# Substitutions in a minibinder against an Amycolatopsis peptidase M41 domain-containing protein

Target, a peptidase M41 domain-containing protein from Amycolatopsis (possibly one domain of it): MAKYTDEEAATLALAAHEVGHAMVCREYGLKVLGVWIRSDAGQMDHADPDMTNQAQVDGALAVFFGGLEAGAMWAQRNVGMWRGEAMRWSKKCSESDLGHYAKLRRQGSLSQAKHQDMARRVIRGNWGRIDRLAKKLAADGQLSGRHFT

Starting minibinder: MRKESREFLEKLKEIAKKSKTLEEAAKKLREFIEKNIEFVAKNFEYIEVPFNGRKIWVRGFEKKIGSSFFKKLR

A model of the two together, with the target as the first chain:
């Protein structure tokens, strides 16, 4: 039996994507201001990095991969996709994130591979919490930034 | 930038100016963006809104595609 209907899966995957962004913010000291979703879109807001703090700048760049990596992890855990398939699927949901990253990447001190690895480590290390918060976000439509302090 | 997009950004700046805290500004911006999400998703990749010498980075305008979203993966 499928664990979720297609609509439930789409909503939960979007929620995991947005919580993934916020969790990377938490790791790198970027103040999360809120996360929300609705049936066709999601959004996560945070305060800008301190531009004199290179770790926060590179953390802000890694945030762009937080949704991609959380979405891929969600697909692996809940749809049974192999990582390669899960990444391809999640990338289609992350095209705007990747486009934004490309425009801002020059402000960082690390490679794209490193920024993505930073996000992947955060997602992997916090998956239980991300999964729980994604379910809460899907149910409530929003999470305050206090969940990411 | 398109006139409509410039006008939308000015509305966001006005909302932030009326807010007393970063958290209040972010909440009000979210509420306004939600009412206009189709427009925002089509016209912006992300938005920076000034607030008291700082900025709010507004990210993540991905649209889900419902059941067709999963048909592409099967």
């Amino acid at each position: 039996m499928a664990k979720y209907t297609d609509e439930e899966a789409a909503t939960l995957a979007l929620a995991a994507h947005e919580v993934g962004h916020a969790m990377v913010c938490r790791e790198y000291g970027l103040k999360v201001l809120g996360v929300w979703i609705r049936s066709d879109a999601g959004q996560m807001d945070h305060a800008d990095p301190d531009m004199t703090n290179q770790a926060q700048v590179d953390g802000a760049l890694a945030v762009f991969f937080g949704g991609l990596e959380a979405g891929a992890m969600w697909a692996q855990r809940n749809v049974g996709m192999w990582r390669g398939e899960a990444m391809r699927w999640s990338k289609k949901c992350s095209e705007s994130d990747l486009g934004h990253y490309a425009k801002l990447r020059r402000q960082g001190s690390l490679s794209q591979a490193k920024h993505q690895d930073m996000a992947r480590r955060v997602i992997r290390g916090n998956w239980g919490r991300i999964d729980r918060l994604a379910k809460k976000l899907a149910a409530d439509g929003q999470l305050s930034g206090r969940h990411f302090t | 930038m398109r006139k409509e997009s410039r006008e939308f950004l000015e509305k966001l700046k006005e909302i932030a100016k009326k807010s007393k805290t970063l958290e209040e500004a972010a909440k009000k911006l979210r509420e306004f963006i939600e009412k206009n999400i189709e427009f925002v998703a089509k016209n912006f990749e992300y938005i920076e809104v000034p607030f008291n010498g700082r900025k709010i980075w507004v990210r993540g305008f991905e649209k889900k595609i419902g059941s067709s979203f999963f048909k592409k993966l099967r």

All structures and binding effects here are computed by a model, and none is measured.

## 1. Position 58

There is reason to expect that leucine in place of the binder's Val58 makes binding neither stronger nor weaker. Valine, on the binder's second strand, rests against target Gln43 and Asp45. Leucine keeps only Asp45, while binder Lys63 gains a salt bridge to target Asp40. The starting design remains the reference, the best design so far.

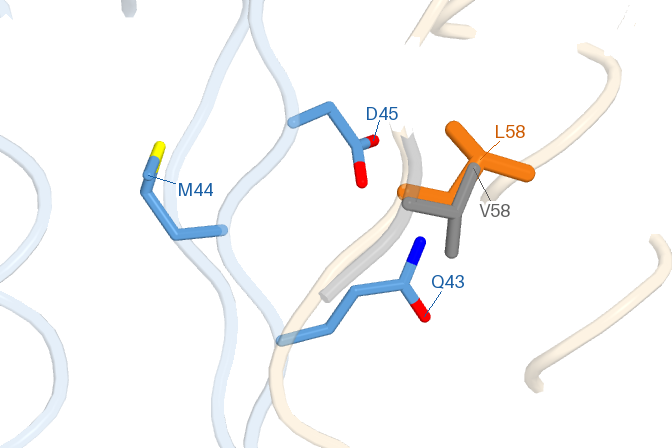
Leucine in place of Val58 near target Gln43, Met44 and Asp45, with the old side chain gray, the new one orange and target residues blue. Each close-up shows one of several predicted models, with close polar atoms joined by dashes; a bond that most other predictions lack is treated as absent in the text.

## 2. Position 64

For arginine in place of Lys64, the model expects binding to fall. This loop lysine forms a salt bridge with target Glu7, hydrogen-bonds to Thr11 and the backbones of Ser39 and Asp40, and touches Ala10. Arginine keeps the charge, but the candidate cannot be placed reliably. Its broader tip may fit these partners poorly.

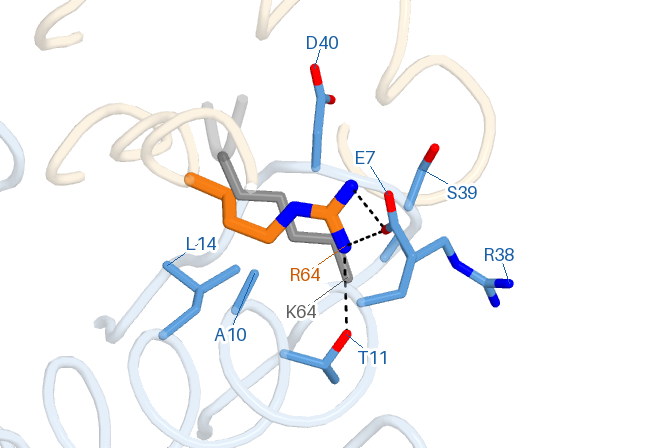
Arginine in place of Lys64, with target Glu7, Ala10, Thr11, Ser39 and Asp40.

## 3. Position 22

With phenylalanine in place of Leu22, the binder is predicted to be far inferior. Leucine, on the second helix, makes a hydrophobic contact with target Leu33. The candidate's binding mode is uncertain, but a rigid ring may be too bulky here.

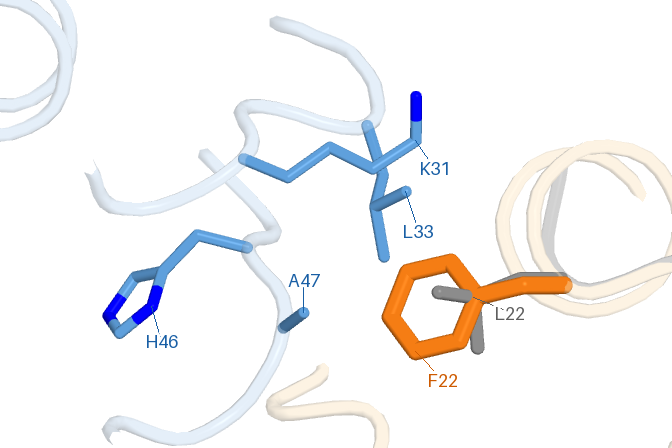
Phenylalanine in place of Leu22, laid onto the earlier pose near target Lys31 and Leu33.

## 4. Position 56

In the modelled complex, the candidate with leucine in place of Ile56 binds less favorably than the reference. Isoleucine reaches from the second strand to target Leu33, and leucine yields no dependable pose. The two are the same size, so shape probably matters: isoleucine branches at its beta carbon, which suits strands.

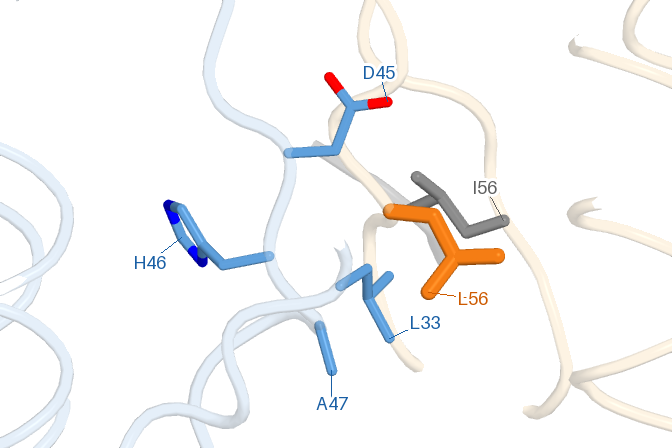
Leucine in place of Ile56, laid onto the earlier pose near target Leu33, Asp45 and His46.

## 5. Position 59

There is reason to expect that proline in place of Arg59 makes binding much weaker. Arginine pairs its backbone with target Met44, lies against Met44, His46, Val63 and Phe64, and hydrogen-bonds to His46 and the Ala60 backbone. The model cannot settle on a complex with proline, which lacks a backbone NH and probably disrupts the strand pairing.

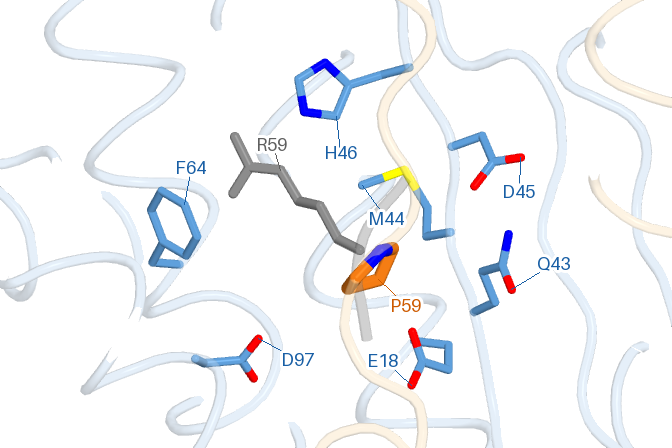
Proline in place of Arg59, laid onto the earlier pose near target Met44, His46 and Phe64.

## 6. Position 59

For alanine in place of Arg59, the model expects binding to fall, though less than with proline. The pose is again uncertain. Alanine can still offer backbone hydrogen bonds, but its methyl group presumably leaves the space beside target Met44, Val63 and Phe64 unfilled.

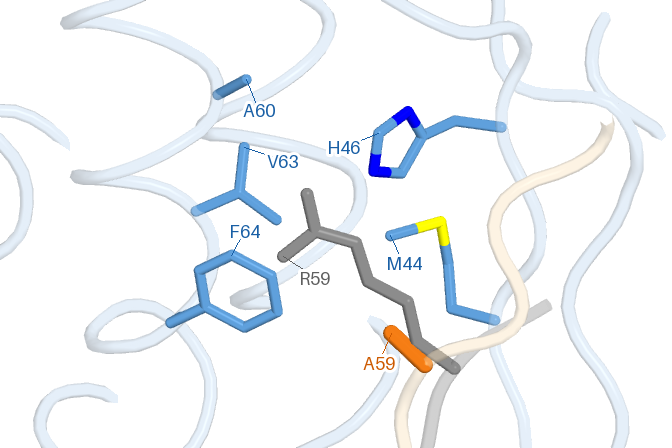
Alanine in place of Arg59, with target Met44, His46, Val63 and Phe64.

## 7. Position 56

With valine in place of Ile56, the binder is predicted to be inferior, and its placement is unreliable. Valine keeps the beta branch but is one carbon shorter, perhaps too short to meet target Leu33. Taken with the leucine result, this suggests that both reach and shape count. The starting design is still the reference.

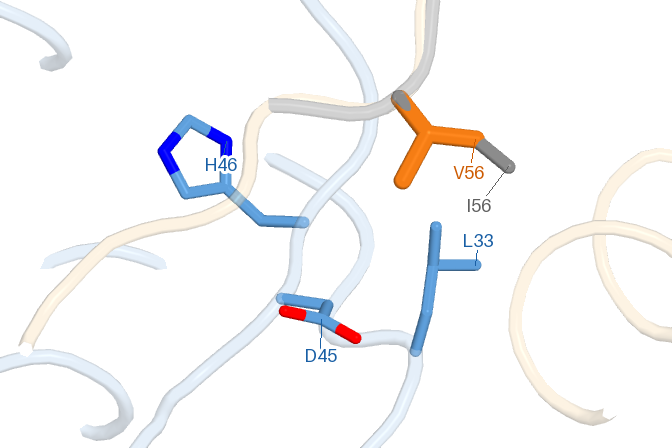
Valine in place of Ile56, with target Leu33, Asp45 and His46.

## 8. Positions 34, 58 and 73

This candidate has serine in place of Glu34, phenylalanine in place of Val58 and serine in place of Leu73. In the modelled complex it binds far more favorably, and it becomes the reference.

On the second helix, Ser34 keeps a backbone-mediated hydrogen bond to target Arg38 but now rests on Trp36 instead. Phe58 covers target Gln43 and Asp45, as valine did, with a broader surface. On the third helix, Ser73 trades target Met81 and Trp89 for Val79. Binder Arg30 also gains a salt bridge to target Asp45 and a hydrogen bond to the Leu33 backbone. Because the substitutions arrive together, none can take the credit alone.

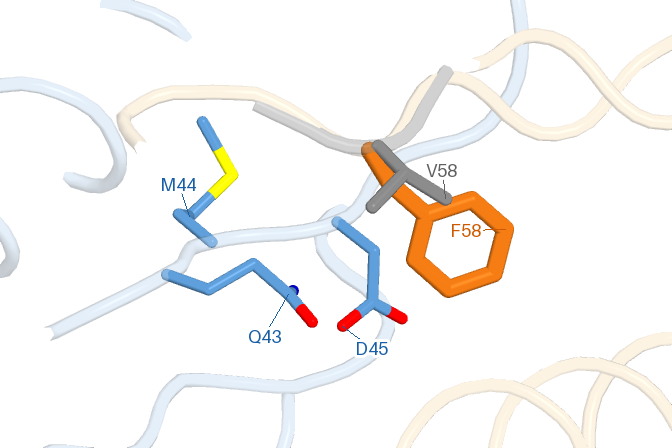
Phenylalanine in place of Val58, with target Gln43, Met44 and Asp45.

## 9. Position 58

There is reason to expect that threonine in place of Phe58 makes binding much weaker. Threonine still touches target Gln43 and now hydrogen-bonds to Asp45. Its neighbors shift: binder Arg59 loses target Val63 and the Ala60 backbone, although it and binder Trp57 pick up other contacts. The new hydrogen bond apparently cannot replace a broad nonpolar face, so Phe58 stays.

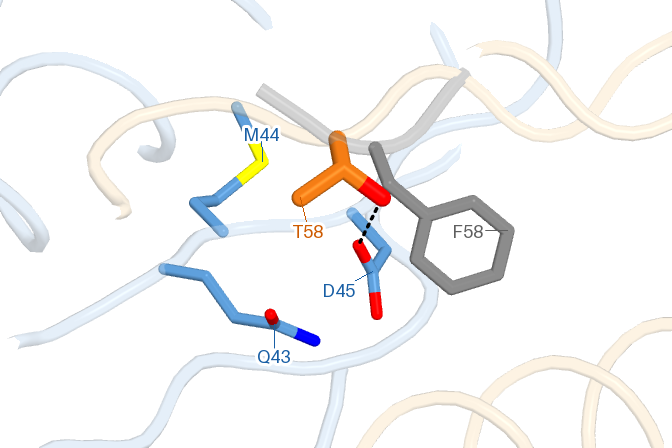
Threonine in place of Phe58, with target Gln43, Met44 and Asp45.

## 10. Positions 22, 59 and 73

For aspartate in place of Leu22, tyrosine in place of Arg59 and tryptophan in place of Ser73, the model expects binding to fall sharply. No trustworthy pose emerges. Aspartate would put a charge against target Leu33, while the rings could crowd target Phe64 and Val79, respectively. Any of these might be responsible.

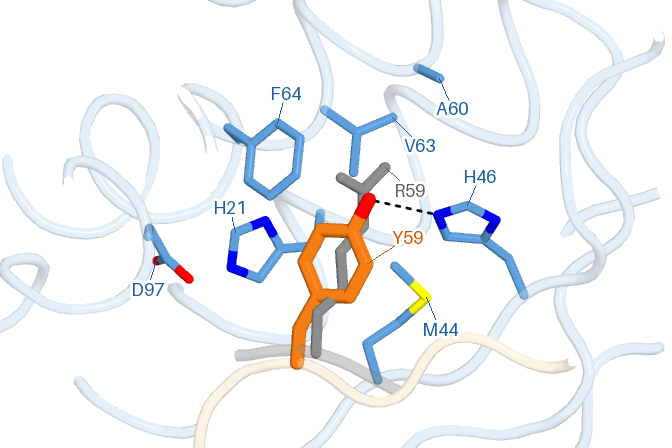
Tyrosine in place of Arg59, with target His21, Met44, His46, Val63 and Phe64.

## 11. Position 62

With methionine in place of Glu62, the binder is predicted to be superior, and it becomes the reference. The loop glutamate touches target His17, Cys93 and Ser94 and hydrogen-bonds to Ser96 and the Gly42 backbone, but it also sits near negatively charged Asp97. Methionine lies against target Asp40 and Ala41 instead, and binder Ile65 gains target Leu14. Relief of charge repulsion plausibly outweighs the lost bonds, which include the salt bridge from binder Lys64 to target Glu7.

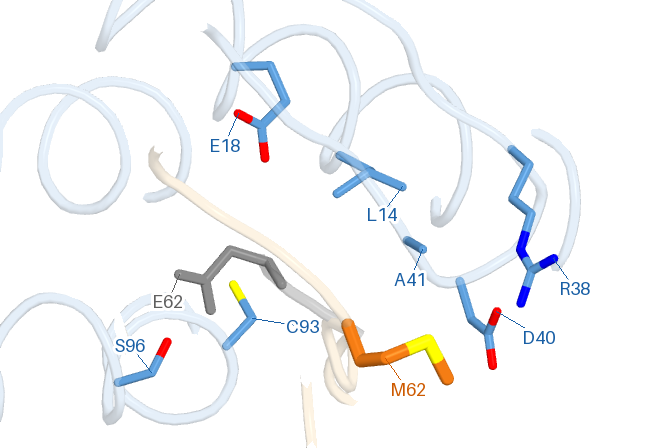
Methionine in place of Glu62, with target Leu14, Glu18, Asp40, Ala41 and Cys93.

## 12. Position 54

In the modelled complex, the candidate with asparagine in place of Arg54 binds less favorably. Arginine, on the second strand, forms a salt bridge with target Asp48 and hydrogen-bonds to its backbone. The shorter, neutral asparagine makes no lasting contact, and binder Lys55 also loses a hydrogen bond to that aspartate. Charge and reach both seem useful here.

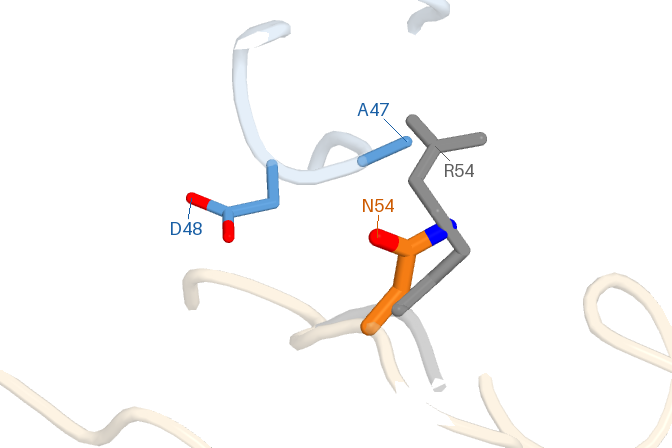
Asparagine in place of Arg54, with target Ala47 and Asp48.

## 13. Positions 26, 59 and 74

There is reason to expect that arginine in place of Ala26, leucine in place of Arg59 and glutamine in place of Arg74 together make binding much weaker. The complex is poorly defined. Arginine may crowd target Leu33, where alanine sits on the second helix, and leucine cannot make Arg59's side-chain hydrogen bonds. The terminal Arg74 only grazes target Met1. The three effects cannot be separated.

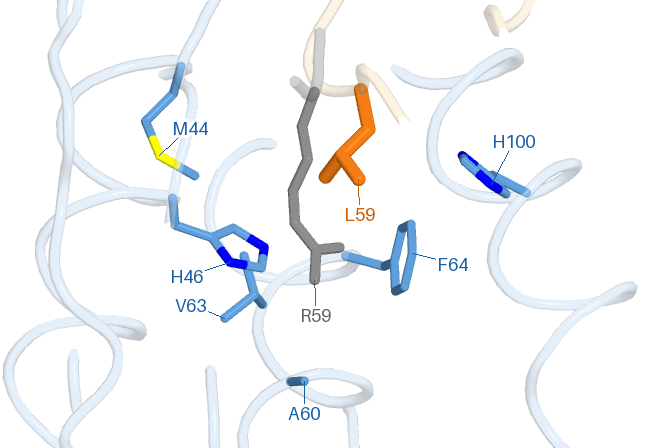
Leucine in place of Arg59, with target Met44, His46, Val63 and Phe64.

## 14. Position 59

For isoleucine in place of Arg59, the model expects binding to rise, and this candidate becomes the reference. Isoleucine gives up the hydrogen bonds to target His46 and Ala60, but keeps the backbone pairing with Met44 and nestles against His21, Met44 and Phe64. Binder Trp57 now reaches target Phe64 too.

The site seems to favor nonpolar bulk on a strand-friendly residue, which neither alanine nor proline supplies. Leucine and tyrosine appear only alongside other substitutions, so their own effects are unknown.

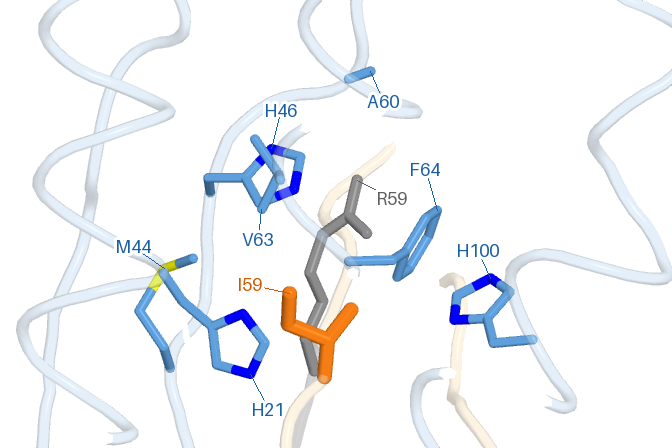
Isoleucine in place of Arg59, with target His21, Met44, His46 and Phe64.

## 15. Position 26

With glycine in place of Ala26, the binder is predicted to be about equivalent. Alanine rests on target Leu33, whereas glycine only brushes Leu33 and Asp45. The methyl group apparently contributes little, and the reference keeps alanine.

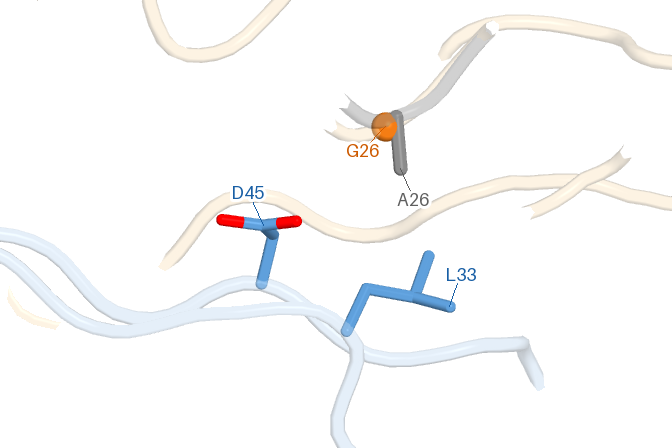
Glycine in place of Ala26, with target Leu33 and Asp45.

## 16. Positions 33, 37 and 56

This candidate has tyrosine in place of Ile33, valine in place of Ile37 and serine in place of Ile56. It is modelled to bind far less favorably, with no reliable pose. On the second helix, Ile33 skims target Gln43, and Ile37 lies against Trp36 and Ala41. Serine would remove the hydrophobic contact with target Leu33, which fits the earlier sensitivity of position 56, but the other substitutions may also contribute.

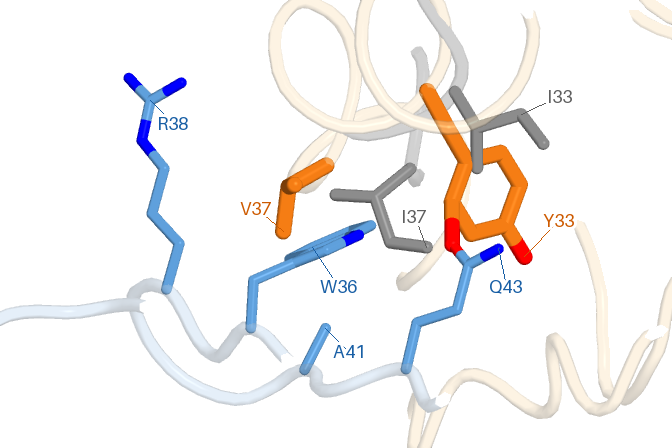
Tyrosine in place of Ile33 and valine in place of Ile37, with target Trp36, Arg38, Ala41 and Gln43.

## The final design

Candidate 14 is the best overall, carrying Ser34, Phe58, Ile59, Met62 and Ser73. It has a confidently modelled interface and is predicted to bind far better than the starting design.

Final sequence: MRKESREFLEKLKEIAKKSKTLEEAAKKLREFISKNIEFVAKNFEYIEVPFNGRKIWFIGFMKKIGSSFFKKSR

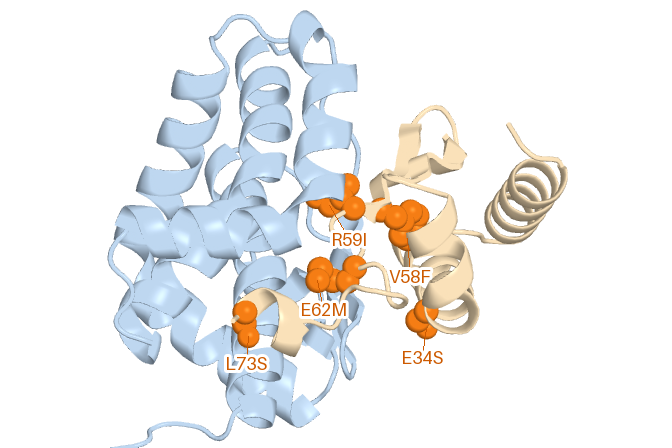
The final complex, with the target pale blue, the binder pale orange and side chains that differ from the start as orange spheres.

## What this target wants from a binder

The predictions favor a strand that pairs its backbone with target Met44, His46 and Asp48, through binder positions 59, 57 and 55. Along it, they favor a broad nonpolar ring at 58 over target Asp45, and isoleucine at 59 against target Met44 and Phe64. Binder Trp57 makes extensive contacts, although no candidate tests it.

Around target Leu33, close hydrophobic fit is preferred, with leucine at binder position 22 and isoleucine at 56; either alanine or glycine serves at 26. Arginine at 54 complements target Asp48, and lysine fares better than arginine at 64. Position 62 favors uncharged methionine, which in the final model rests on target Leu14 and Cys93. The two serines are supported only as part of a combination.

The predictions argue against proline or alanine at 59, a small polar residue at 58, a bulky ring at 22, even conservative substitutions at 56, and a negative charge facing target Asp97.